The site on bacterial arsenate reductase poses a problem of mixed chemistry: arginines project from its loops and helices, with acidic and nonpolar side chains close by, and an antibody Fv has to accommodate all of them at once.

Target: MKNQILHNPRCSKSRAALELLNQREVDVAVVDYQQNPPGKDELREILRLLDKKPLEVIRVNDGLFSELGLAEDNGYSDEQWLDVLAAHPGLLERPIVIYNGKAAIGRPIENVMAIL

Starting Fv: VH: DVQLQESGPSLVKPSQTLSLTCSVTGDSISRGGWSWIRKFPGNRLEYMGYVEDGGSTFYNPSLKSRISITRDTSKNQYYLDLNSVTTEDTATYYCANGHLEYWGQGTLVTVSA VL: DIVLTQSPATLSVTPGNSVSLSCRASQSIDIFLHWYQQKSHESPRLLIKYASKLESGIPSRFRGRGRGTRFRLSINSVETEDFGMYFCQQNLSDLLTFGGGTKLEIK

Here is the predicted structure of the unmutated complex.
């Protein structure tokens, strides 16, 4: 999987992570994941690198989560949660940095520092 | 470009709720983060919290039992409610975007009997 | 909380001279320090973001440096419009904190 940041330019944490990468001269592809969402297979690889289940990277406090009638304890399998993420990229937690076979969610930003 | 303007009462009685509105023009509050900050007499700045896209919030732990930040995306406004105020809540209150690049002009709120 | 300590509290300078203001963090904040100017009866104005990145529209006589726990704001050839309060602010954590400020005044 290529070195990249799954980026939201309106998100202050995402902008902070990108600035950290730039100032440390770490070259990664900047992917606006809402315009160019990862497919289901890409999401599986990202989750594997993060060592996380799909629900752990869903923004459950986002209003879209409740609008879709979802609940954390609704009995969905990991595969069903993955289907939700693939269908609704706006629910993906951000930023996600992928660098040399490692991945981190930049919340807190120290997670990104740890993989550089 | 982006402009923020605070509005609300300038005088609030102790034990009441301080309620302020931030009106935003030149950007949509449905995207990004939107903050409240206050400046006490003596030039001390305190970050109060934010609301971000999707409606998620963060509150300063020193305020978390008393503070609420909400928004109305149809009016392009977001709000501060601070419950159970005391004279120690007297400050100039600012709204700002999540990166603190654009600030409102500030509104002085005095808490007094 | 991440505590930011600014020094000196007051700095007197003759216009045309250069100054340096300090900000020290209680723990490492890497590059996540920002500088603001606030004049009387005005809102804070962002000068420098991410320790060293000059904000658009800010004169090049302002310069930020530092990483980790120690940061400086330099003003080369201070102009009369530069007098006022200067604050550092960190955003490493969601709980943003500000320094106590440095007052830059005419000597």

All structures here are predicted, and the verdicts on binding are computed from their interfaces rather than measured. Numbering is sequential along each chain; antibody residues are marked VH or VL, and unmarked residues belong to the target.

Swapping in threonine in place of VH Ser56, in CDR-H2, is predicted to leave the Fv an equally good binder. The serine only grazes Asn61 and Asp62, while threonine makes a hydrogen bond to Arg59. That bond brings no evident gain, and the starting design stands.

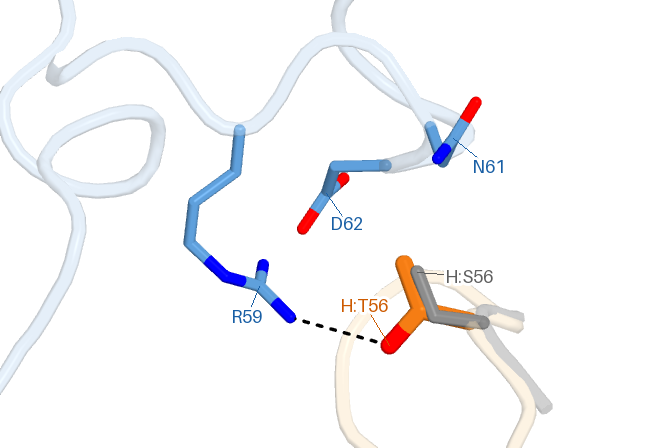
Threonine (orange, new) in place of VH Ser56 (gray, old), with target Arg59, Asn61 and Asp62 in blue. Here and below, any dashes link polar atoms that lie close in one sampled model; the discussion ignores those that don't recur across predictions.

The complex bearing leucine in place of VH Gly98, in CDR-H3, is likely looser than the starting one. Leucine rests against Ser12, which glycine hardly reaches, but VH Glu52 loses its salt bridge to Arg107 and VL Phe32 its contact with Met113. The added bulk may shift the Fv, and glycine stays.

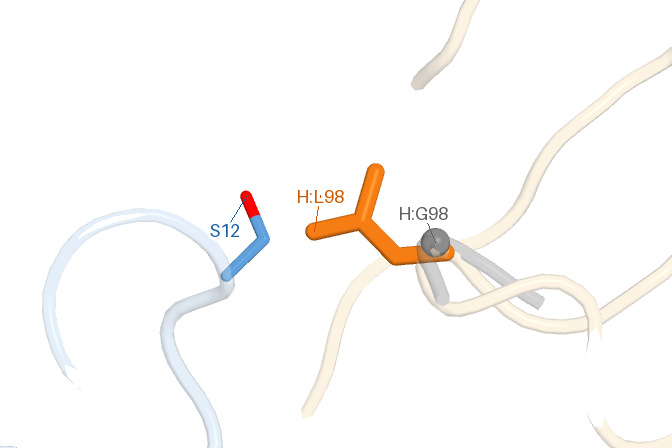
Leucine in place of VH Gly98, with target Ser12.

For the mutant with leucine in place of VH Arg31, in CDR-H1, the interface is predicted to bind better. Both residues lie against Arg10 and form a backbone hydrogen bond with it, but arginine also puts positive charge beside positive charge. Leucine probably relieves that repulsion while preserving the fit, and it is carried forward.

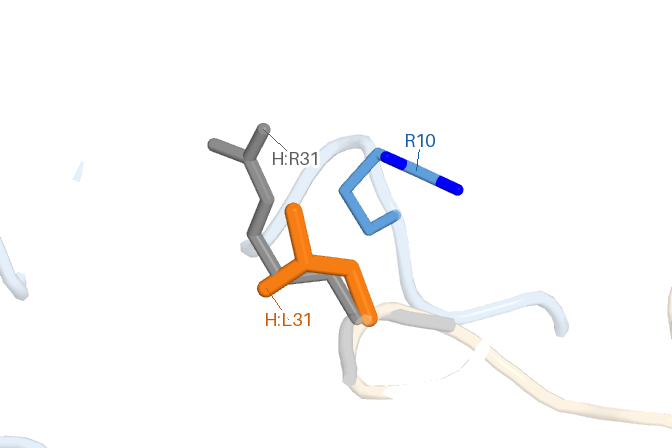
Leucine in place of VH Arg31, with target Arg10.

Given alanine in place of VL Ile31, in CDR-L1, predicted binding drops. Isoleucine lies across Glu19, Leu20 and Gln23 on a target helix, whereas alanine makes no lasting contact. A methyl group seems too short to cover this surface, so isoleucine stays.

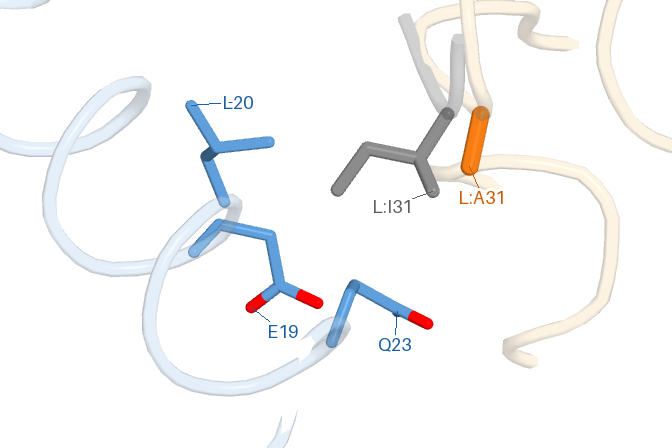
Alanine in place of VL Ile31, with target Glu19, Leu20 and Gln23.

Tyrosines in place of both VH Gly32 in CDR-H1 and VH Glu52 in CDR-H2 appear, in the model, highly unfavorable to binding. VH Tyr32 leans on Arg10, which glycine only brushed, but VH Tyr52 trades a salt bridge with Arg94 for a glancing contact with Arg107. Backbone hydrogen bonds also disappear between VH Leu31 and Arg10, VH Asp53 and Arg59, and VH Gly54 and Gly63. Both loops may be displaced, though neither substitution can be blamed alone, and the pair is discarded.

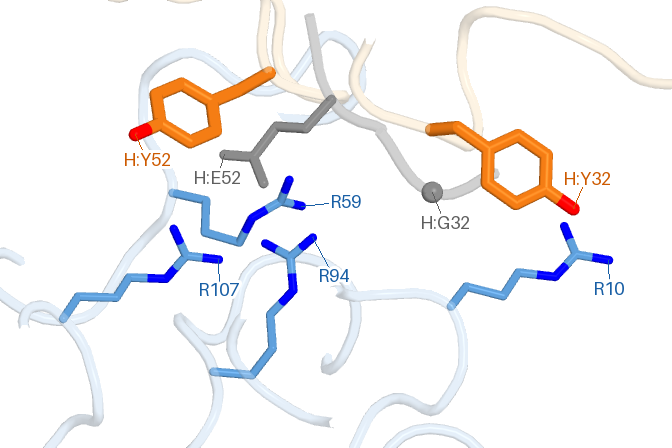
Tyrosines in place of VH Gly32 and VH Glu52, with target Arg10, Arg59, Arg94 and Arg107.

With glutamine in place of VH Ser56, the Fv's computed hold on the target is unchanged. The longer side chain settles against Asn61, where serine made only light contact, but this polar contact apparently adds little. Serine remains.

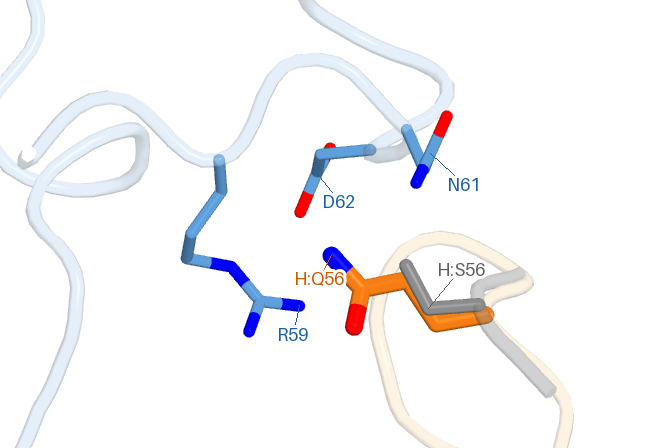
Glutamine in place of VH Ser56, with target Arg59, Asn61 and Asp62.

Putting threonine in place of VH Asp27 in CDR-H1 and proline in place of VH Asp53 in CDR-H2 is expected to give a far weaker binder. VH Asp27 had paired with Arg10, and VH Asp53 with Arg59 and Arg94, besides making a backbone hydrogen bond to Arg59. The mutant cannot be placed reliably on the target and is dropped. Lost charge pairing and proline's constraint on the loop are both plausible causes.

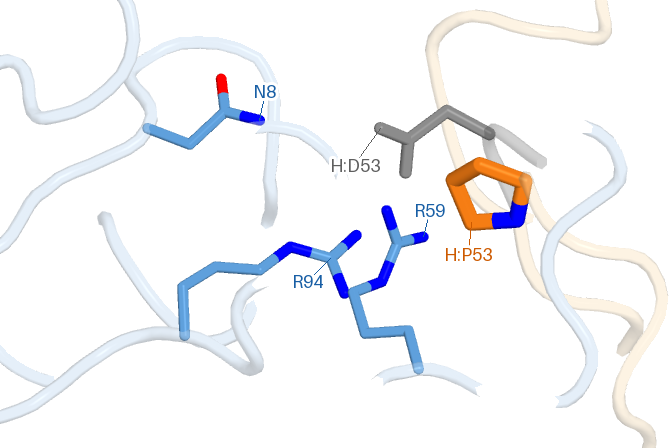
Proline in place of VH Asp53, with target Asn8, Arg59 and Arg94.

The complex with alanine in place of VH Ser28, in CDR-H1, is likely no tighter or looser than with the best design so far. Either residue merely skims Arg10, so the hydroxyl looks dispensable. The backbone hydrogen bond between VH Leu31 and Arg10 goes without apparent cost, and the substitution is not kept.

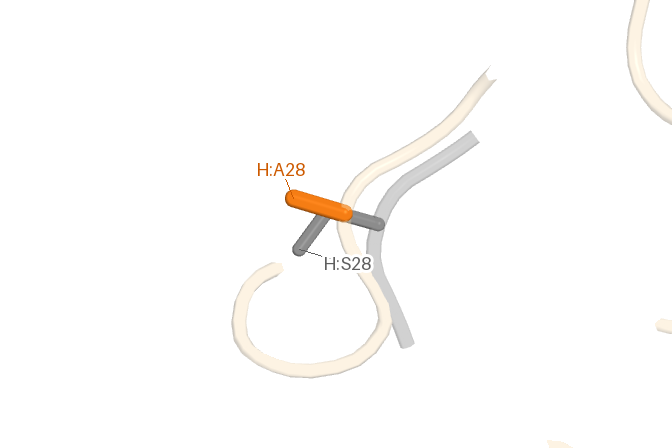
Alanine in place of VH Ser28, with no target residue near enough to draw.

For the mutant with tryptophan in place of VL Phe32, in CDR-L1, the modelled interface binds far worse. Phenylalanine sits on the nonpolar patch of Ala16, Ile109 and Met113; with tryptophan, no dependable arrangement of the complex emerges. I suspect the larger ring does not fit, and phenylalanine stays.

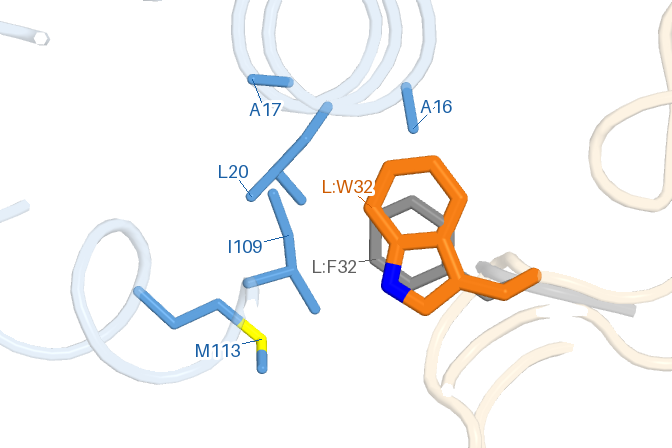
Tryptophan in place of VL Phe32, with target Ala16, Ala17, Leu20, Ile109 and Met113.

Given isoleucine in place of VH Ser56, predicted binding rises. Isoleucine fits against both Asn61 and Asp62, which serine hardly touched, while VH Glu52 gains a salt bridge to Arg59 and VH Asp53 a hydrogen bond to Asn8. Since threonine and glutamine made no difference, nonpolar bulk may be what seats this loop. Isoleucine joins VH Leu31 in the best design so far.

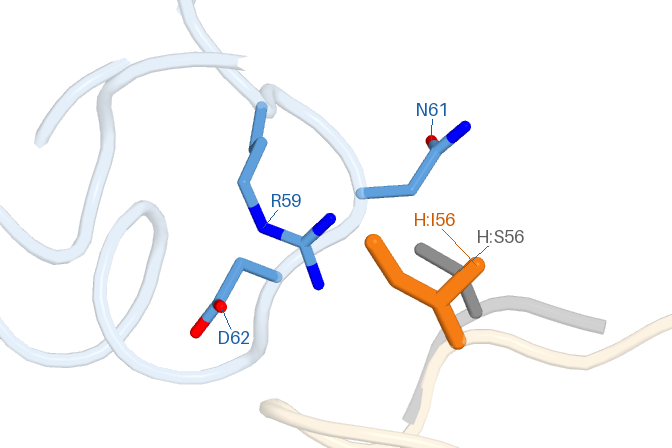
Isoleucine in place of VH Ser56, with target Arg59, Asn61 and Asp62.

Histidine in place of VH Asp27, together with glycine in place of VH Glu52, is computed to be very unfavorable to binding. The aspartate had formed a salt bridge with Arg10, and the glutamate with Arg59 and Arg94. The mutant's position is too uncertain to read contacts from. Removing the acids probably matters, although their shares cannot be separated, and both are retained.

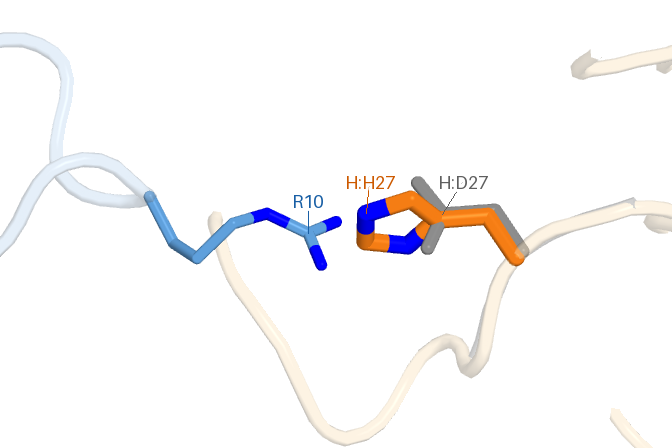
Histidine in place of VH Asp27, with target Arg10, the mutant laid onto the earlier design's pose.

With arginine in place of VH Gly54, in CDR-H2, the Fv's predicted hold is far weaker. Glycine comes close enough to Gly63 for their backbones to hydrogen bond, whereas the arginine mutant finds no convincing placement. A long cationic side chain may obstruct that approach or be repelled by the target's arginines. Glycine stays.

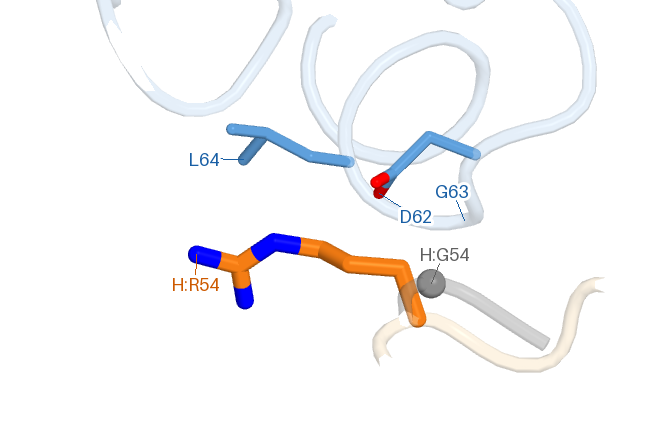
Arginine in place of VH Gly54, with target Asp62, Gly63 and Leu64.

Swapping in aspartates in place of VH Gly98 and VH His99, in CDR-H3, is predicted to make a stronger binder. Glycine had only brushed Ser12, while histidine lay against Ser12 and Arg15 and hydrogen bonded to the latter. Now both aspartates form salt bridges with Arg15, and VH Asp98 rests on Ser12. Arg15 gives up its pairing with VH Glu101 but is no longer close to the like charge of VL Lys49, and VH Asp53 exchanges its hydrogen bond to Asn8 for a salt bridge with Arg59. Better charge matching around Arg15 is the probable benefit, and the substitutions are carried forward together.

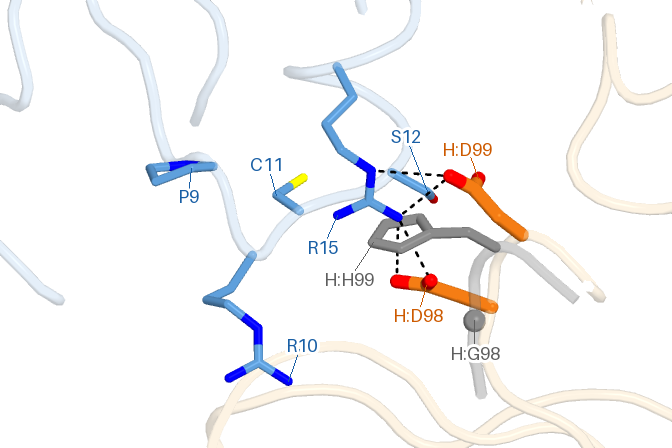
Aspartates in place of VH Gly98 and VH His99, with target Arg10, Ser12 and Arg15.

The complex bearing glutamate in place of VL Asp94, in CDR-L3, is likely about as tight as with the best design so far. Aspartate pairs with Lys13, whereas glutamate only grazes Lys13 and Arg107, and VL Tyr50 loses its backbone hydrogen bond to Gln23. The contacts do not explain why this costs so little. Aspartate stays.

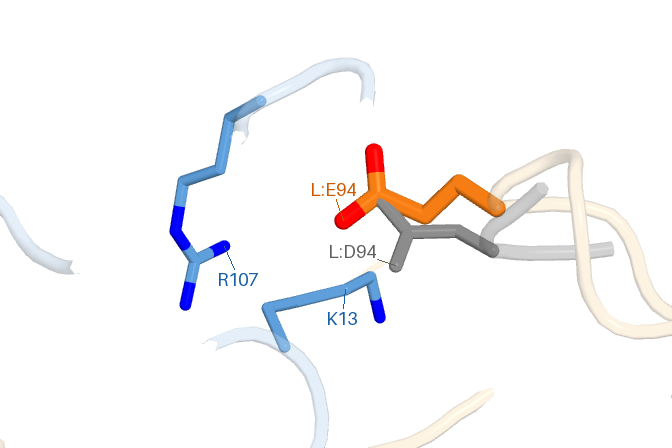
Glutamate in place of VL Asp94, with target Lys13 and Arg107.

For the mutant with valine in place of VH Ile56, the interface is expected to bind no differently. Valine still covers Asn61 and Asp62 but lacks isoleucine's contact with Arg59; VH Glu52 gains a salt bridge to Arg107, and VL Tyr50 loses its bond to Gln23. A smaller branched hydrocarbon seems sufficient, though isoleucine is retained.

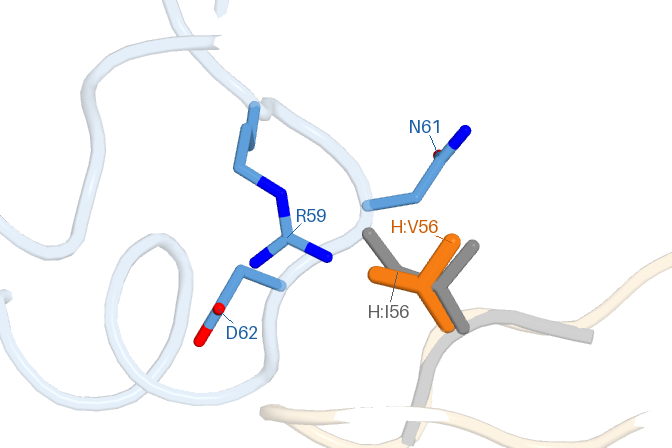
Valine in place of VH Ile56, with target Arg59, Asn61 and Asp62.

Given proline in place of VH Asp98, computed binding drops. The contact with Ser12 and the salt bridge to Arg15 give way to a faint touch on Arg15, and VH Asp53 loses its salt bridge to Arg59. This suggests the carboxylate contributes, although proline may also distort the loop. Aspartate is kept.

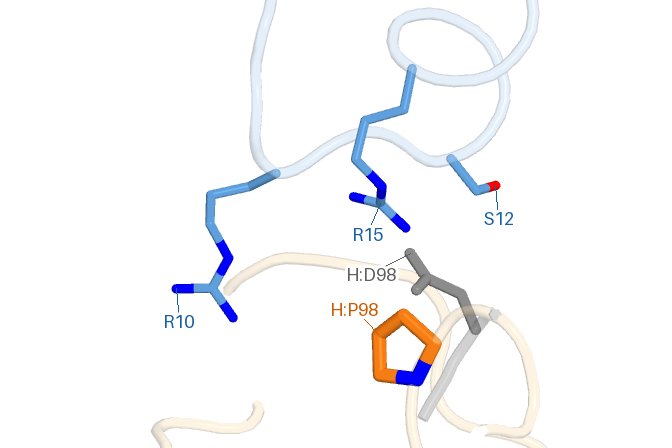
Proline in place of VH Asp98, with target Arg10, Ser12 and Arg15.

The best design overall carries VH Leu31, VH Ile56, VH Asp98 and VH Asp99, with VL unchanged. It is predicted to bind far better than the start, and its interface is modelled with confidence.

Final Fv: VH: DVQLQESGPSLVKPSQTLSLTCSVTGDSISLGGWSWIRKFPGNRLEYMGYVEDGGITFYNPSLKSRISITRDTSKNQYYLDLNSVTTEDTATYYCANDDLEYWGQGTLVTVSA VL: DIVLTQSPATLSVTPGNSVSLSCRASQSIDIFLHWYQQKSHESPRLLIKYASKLESGIPSRFRGRGRGTRFRLSINSVETEDFGMYFCQQNLSDLLTFGGGTKLEIK

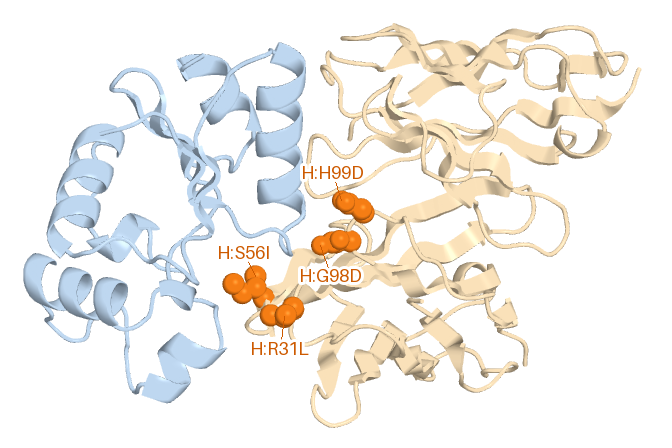
The whole final complex, target in pale blue and Fv in pale orange, with side chains that differ from the start as orange spheres.

The predictions favor a binder that meets this target's arginines with carboxylates: VH Asp27 at Arg10, VH Glu52 and VH Asp53 at Arg59 and Arg94, and VH Asp98 and VH Asp99 at Arg15, though most of that evidence comes from paired substitutions. Among those charges they favor nonpolar side chains of suitable size: leucine at VH 31, isoleucine or valine at VH 56, and VL Ile31 and VL Phe32 against the helices. Glycine suits VH 54, where the backbones meet, while VH 28 and VL 94 tolerate conservative changes. They disfavor positive charge at VH 31 or VH 54, stripping acids from the VH loops, leucine or proline at VH 98, trimming VL Ile31 to alanine, and enlarging VL Phe32 to tryptophan.